Designing a minibinder for a PepSY-like protein

A lone tyrosine stands among the many glutamates of our binding site, a largely beta-stranded surface on a PepSY-like domain-containing protein from Segetibacter sp. The binder is a 71-residue, arginine-rich miniprotein that meets this surface with two helices. Every structure and binding outcome here is computed, not measured.

Target sequence: MKNLLVLIVLSTTVVCCNEHELKEKDVPASVKEAFKKQFPEAKEVEWNNEEGKFEASYEQNDKEMSTVFSAAGVAEETEIEIKKEELPAAALTYISQNYKDEKIDETAKITKANGEINFEAEVKKTDLIFDANGNFLLSKDVKEEDKD

Starting binder: QPRRRRLRRLRRLKRRIKRLIRRLAELRQQMASGSGSPPEQPAIQAIIEIIKKRLRRLLRRYRRMKRRLRR

Folding the sequences together gives this model.
Amino acid sequence: MKNLLVLIVLSTTVVCCNEHELKEKDVPASVKEAFKKQFPEAKEVEWNNEEGKFEASYEQNDKEMSTVFSAAGVAEETEIEIKKEELPAAALTYISQNYKDEKIDETAKITKANGEINFEAEVKKTDLIFDANGNFLLSKDVKEEDKD
Amino acid sequence: QPRRRRLRRLRRLKRRIKRLIRRLAELRQQMASGSGSPPEQPAIQAIIEIIKKRLRRLLRRYRRMKRRLRR
């Protein structure tokens, strides 16, 4: 914990000097090797520091994707842009019942290191998270966090 | 091509913001459930504060980039 906090502070200081993405030379070799092995067809790759971890944002098979790696090169979370029709039926039912006639703006599938799958749907500037079976887990208003 | 690149970067920034919000919610649930031992709770709270500060910066950057793309 203390070492993580120190690394975050040092990394934040270096990265926060400009608005540009993390340079590839500043990404650990283990992370780059793991990325290339797991996503060999990725293009338009951008790197960002994320609280002592390394996020790759990329396009593969015409889908926007992102993967967060530990400094050791372990893929901890992968997000894949999906179509709303790919949401579990229970999630679509929940949205239709609680957000009647509202448009689903953005959807994603989230796969965690332990194999856990979540689905994300944005409706009326609210981000809804569902488990793999489509059961509702939580919602968050993006603007609400800006104030708190 | 530059406009397409800027739009892609804006969308990726939005996704990064949403991921931070999700992580903040997860950490707050850990604090509320009491699953962490007493020494771990101060460390989790410190991470929450770091994420909140990062989130405020990213939201300002997102709004700025969004305004520039409208012109």

That tyrosine is the target's Y58. Mutations are always in the binder, and each variant is built from and compared with the best design so far, the incumbent.

Take R22L, in helix 1. The arginine forms salt bridges with target E77, E79 and E120 and rests against I110 and I129. Can this variant out-bind the incumbent?

Prediction: No, it falls far short. The leucine only grazes target L138, the binder shifts, and its R15 and R19 lose contacts too. Despite the nearby isoleucines, this spot seems to need a positive charge to offset its clustered glutamates.

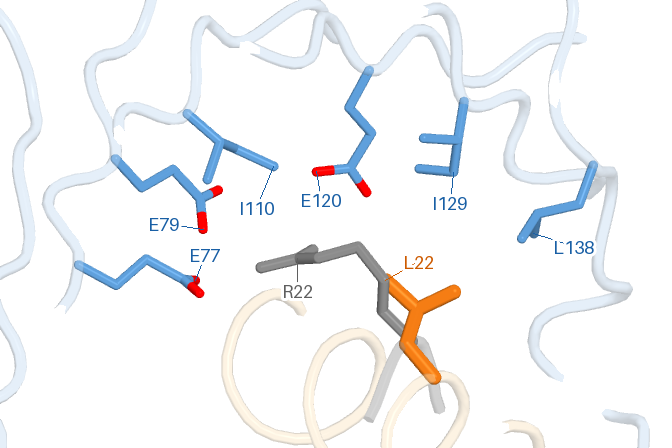
R22L beside target E77, E79, E120 and L138, with the old side chain gray, the new one orange and target residues blue. Each close-up shows one of several predicted models, with close polar atoms joined by dashes; the text counts only contacts that most of the models share.

R12F/R15M replaces two helix 1 arginines. R12 pairs with target E46 and E64, lies against E46 and S57, and hydrogen-bonds to the backbone of E44 and S57. R15 pairs with target E79 and E120. Is binding enhanced?

Prediction: No, diminished. F12 lies against target E46, S57, Y58 and E64, and M15 against E64, M65 and E79, in a shifted pose. The new packing apparently fails to repay the lost polar bonds, though this variant cannot divide the blame.

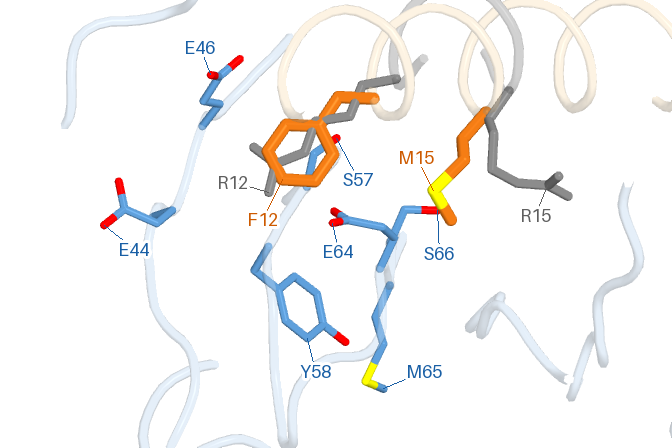
R12F/R15M with target E46, S57, Y58, E64 and M65.

R12M puts a flexible, neutral chain in place of the arginine that links target E46, E64 and the nearby backbone. How should it rank against the incumbent?

Prediction: Far below. No reliable bound arrangement emerges, so there are no new contacts to inspect. Length and flexibility presumably cannot replace arginine's charged, hydrogen-bonding guanidinium group.

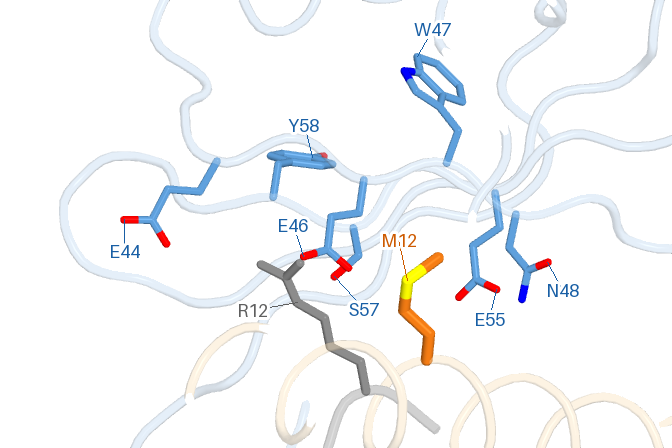
R12M with target E44, E46, S57 and Y58.

Move to helix 2, where R57E reverses the charge of a residue with no lasting target contact. What is the impact on binding strength?

Prediction: Binding strength increases, and R57E is carried forward. The binder's new glutamate hydrogen-bonds to and leans on target H20. Elsewhere, binder R23 pairs with target E51, and binder A25 meets target K140. Even on an acidic target, a carboxylate can plausibly help where its local partner is a histidine.

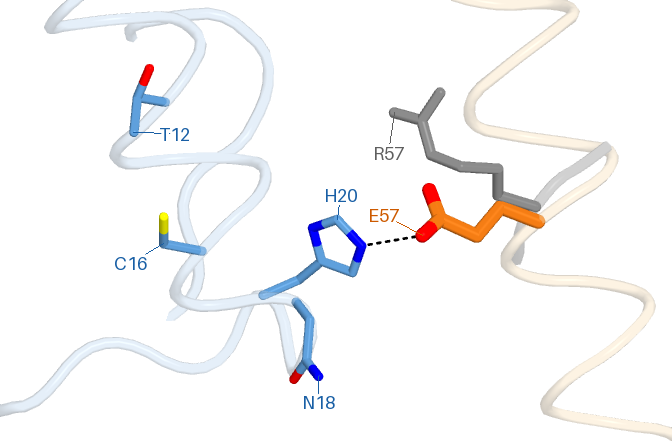
R57E with target C16, N18 and H20.

R12F/R54Y puts an aromatic ring on each helix. In the new incumbent, R12 keeps its polar bonds and also touches target Y58, while R54 rests on target H20. Would you estimate that this strengthens, weakens or preserves binding?

Prediction: It weakens it greatly. F12 contacts target S57, E64, M65 and S66, and Y54 contacts target H20, E50 and E51. Losing R12's bonds is a likely cause, but the tyrosine's share is unknown.

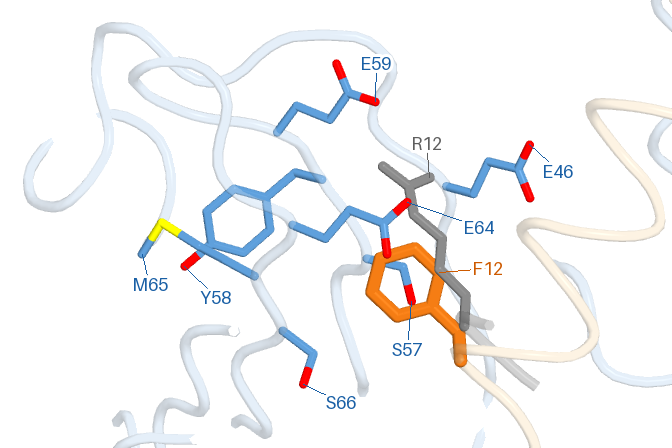
R12F with target S57, E64, M65 and S66.

Now consider R12F alone, replacing the arginine held between target E46 and E64. What is the consequence for target engagement?

Prediction: Probably much weaker engagement. The ring sits against target E46, S57, Y58 and E64, much the same neighbours as before, but makes no salt bridges or backbone hydrogen bonds. This mutation is enough to cause a large drop, suggesting that filling the space matters less than bonding within it.

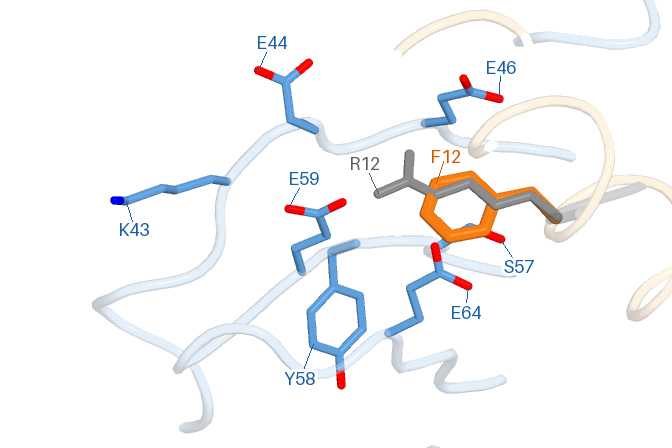
R12F with target E44, E46, S57, Y58 and E64.

K18A trims a helix 1 lysine that forms salt bridges with target E106, E122 and D127. Can the alanine variant out-bind the incumbent?

Prediction: No, it falls well short, and the model finds no convincing placement for the binder. A methyl group can neither reach nor neutralize those carboxylates, so the lysine probably serves as an anchor.

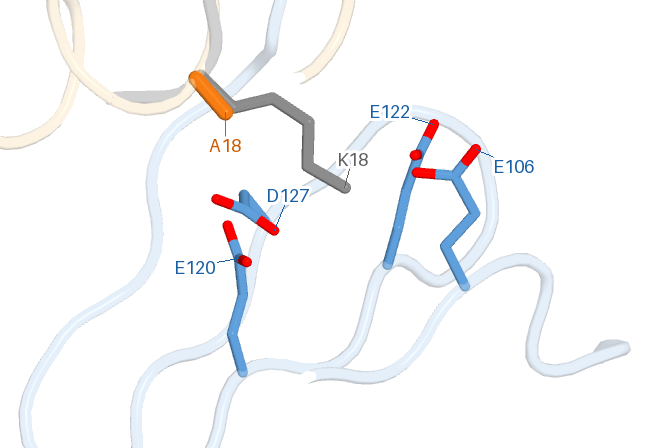
K18A, laid onto the earlier design's pose, with target E106, E120, E122 and D127.

In R9K/A25V, both on helix 1, the original arginine pairs with target E46 and the alanine touches target K140. Is binding enhanced?

Prediction: No, essentially unaltered, so the incumbent stays. K9 pairs with target E21 and E46. V25 has no steady partner, though binder K18 and R22 pick up target K140. Keeping the charge may suffice at position 9, although opposing effects of the two mutations could also cancel.

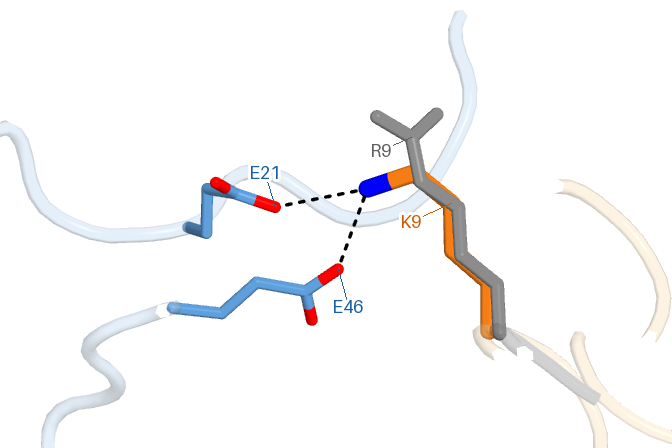
R9K with target E21 and E46.

R19H alters a helix 1 arginine that pairs with target E50, E55 and E79, lies against E55 and V68, and hydrogen-bonds to S66. Where should this variant rank?

Prediction: Far below the incumbent. The histidine touches and hydrogen-bonds to target E50 alone. Shorter and mostly uncharged, it seems unable to span the acidic strands as arginine does.

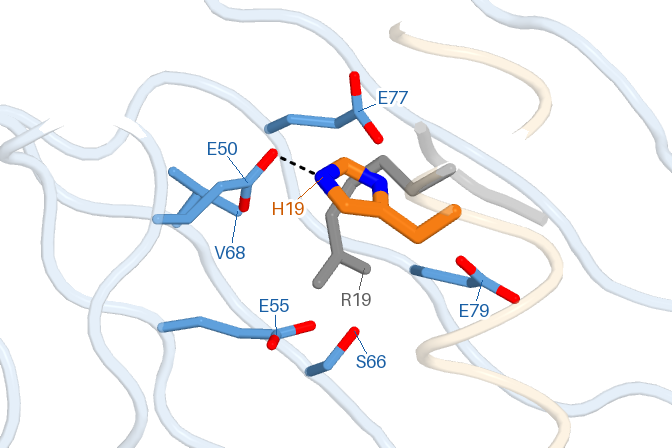
R19H with target E50, E55, S66, V68 and E79.

R61T shortens a helix 2 residue that rests on target E19 and hydrogen-bonds to H20. What happens to binding strength?

Prediction: It is about the same, and the mutation is not kept. Threonine merely brushes target E19, while binder R19 and L20 settle against target E50. The old contacts appear dispensable, or else easily compensated.

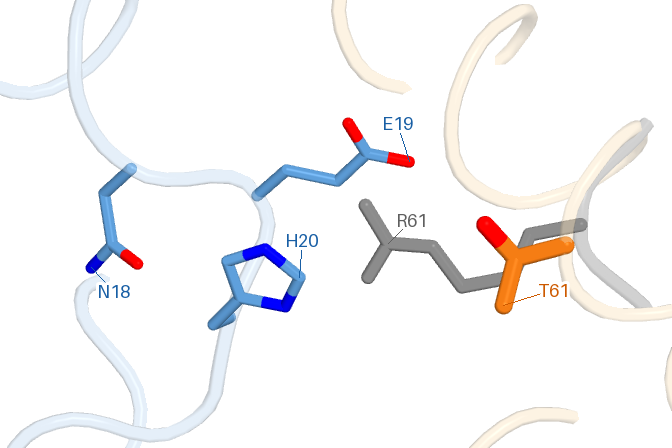
R61T with target N18, E19 and H20.

R12F/A25V changes both the arginine bound to target E46 and E64 and the alanine beside target K140. What is your best estimate: stronger, weaker or preserved binding?

Prediction: Much weaker. F12 lies against target S57, Y58 and E64, and this time V25 does touch target K140. The result resembles R12F alone, so the missing arginine is the simplest explanation.

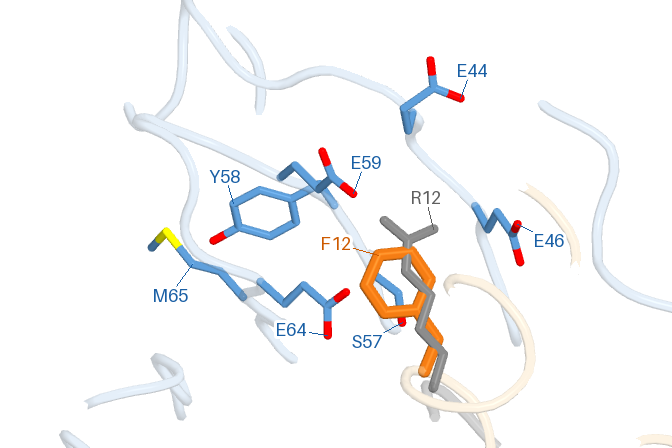
R12F with target E46, S57, Y58 and E64.

R12Y offers a ring with a hydroxyl where arginine bonds to target E46, E64 and the backbone of E44 and S57. What follows for engagement?

Prediction: Probably far weaker engagement, with no trustworthy pose to examine. A neutral hydroxyl can donate a hydrogen bond, but it apparently cannot stand in for a guanidinium group.

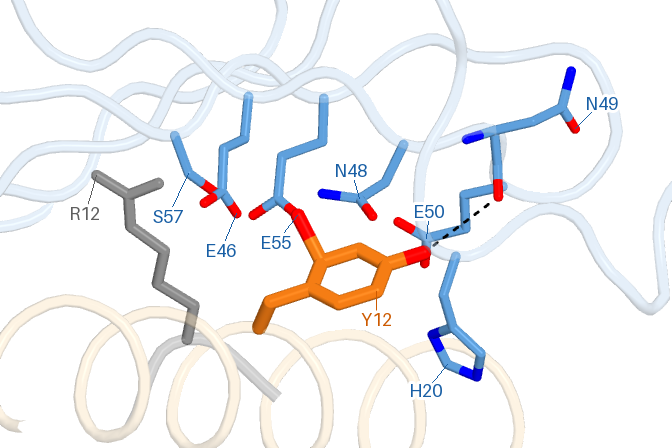
R12Y with target E46, N48, E55 and S57.

R4Y sits near the start of helix 1, where the arginine has no regular partner on the target. Can this variant out-bind the incumbent?

Prediction: No, it ties and is set aside. The tyrosine finds no partner either, although binder K18 gains a salt bridge to target E120. An arginine's value seems to depend on where it sits.

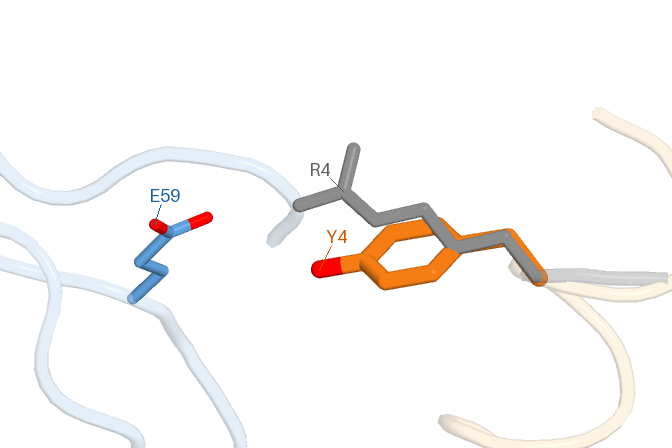
R4Y with target E59.

R15M/L59W involves both helices. R15 pairs with target E79, E106 and E120, while L59, on helix 2, only skims target V142 and E145. Is binding enhanced?

Prediction: Yes, enhanced, and both mutations join R57E in the incumbent. M15 fits against target E64, M65 and E79, and W59 lies along the target loop at V142, K143 and E144. Binder R8 trades target E44 for E59, and binder R11 pairs with target E81. The broad indole may add useful contact while methionine preserves packing, but neither mutation is tested alone, so the credit belongs to the pair.

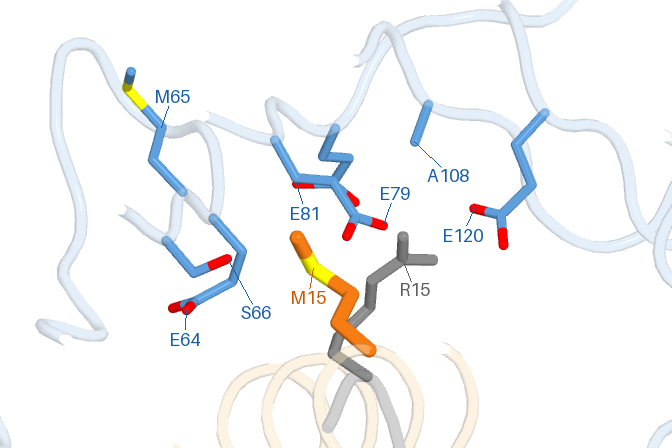
R15M with target E64, M65, E79 and E120.

Consider R19H/W59V. R19 now pairs with target E55 and touches V68, while W59 covers the target loop from V142 to E144. How should this variant rank?

Prediction: Far below the incumbent. H19 hydrogen-bonds to target E50 and E77, V59 loses hold of the loop, and the binder shifts. R19H is already costly in the earlier background, so we cannot tell how much the smaller valine adds to the loss.

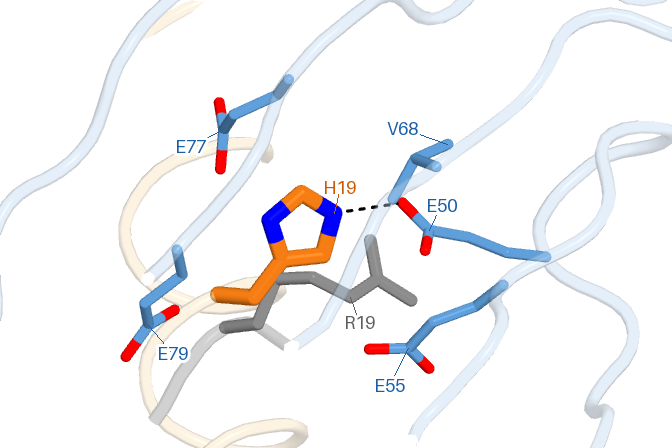
R19H with target E50, E55, V68 and E77.

R12K/R16Y changes neighbouring turns of helix 1. R12 bonds to target E46, E64 and the E44 backbone, while R16 pairs with target E46 and E55 and hydrogen-bonds to S57. What is the impact on binding strength?

Prediction: It decreases sharply. K12 keeps the backbone bond and the packing but makes no salt bridges, and Y16 simply rests on target N48 and E55. Lost charge pairing at both positions probably explains the drop, though lysine's own effect is not isolated.

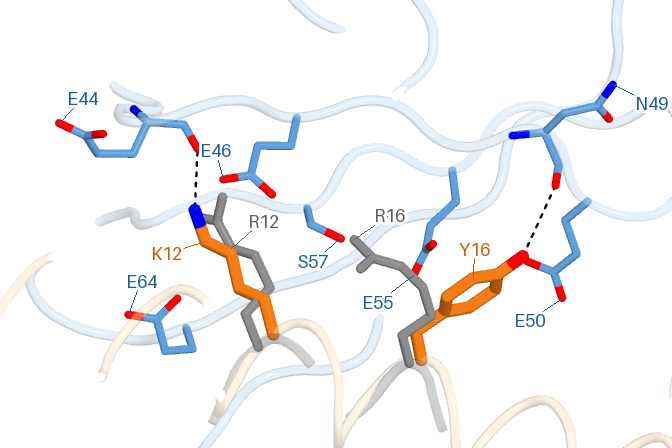
R12K/R16Y with target E44, E46, E55, S57 and E64.

The best design overall is R15M/R57E/L59W, which has a confidently modelled interface and is predicted to bind better than the starting binder.

Final binder: QPRRRRLRRLRRLKMRIKRLIRRLAELRQQMASGSGSPPEQPAIQAIIEIIKKRLRELWRRYRRMKRRLRR

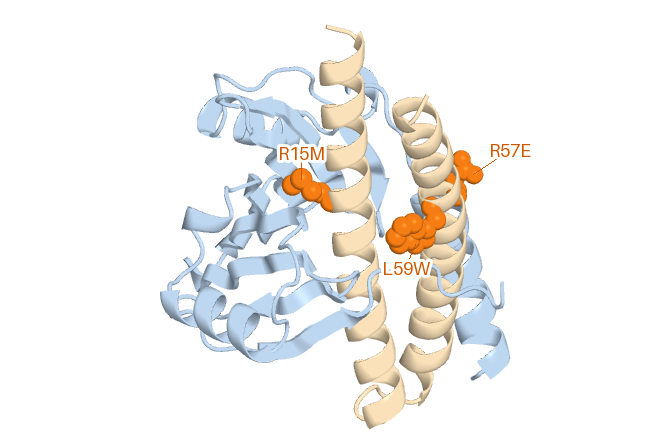
The whole final complex, with the target pale blue, the binder pale orange and the side chains changed by R15M/R57E/L59W as orange spheres.

So what does this target want? The predictions favor long, positive side chains along binder helix 1, reaching into the acidic strands: arginine at 12 for target E46, E64 and the E44 backbone, lysine at 18 for target E106 and E122, arginine at 19 for target E55, and arginine at 22 for target E77, E79 and E120. They disfavor every neutral or aromatic replacement tried at these positions, even those that pack against the target.

Elsewhere the predictions allow more freedom. Binder positions 4 and 61 can give up arginine with little effect. Methionine at 15 and tryptophan at 59 are favored together, meeting target M65 and the V142 loop respectively. Glutamate is favored at 57, although its contact with target H20 does not persist in the final model, leaving the reason uncertain. The modelled lesson is to seek extra packing around the charged anchors at 12, 18, 19 and 22, and to avoid trading those anchors away for it.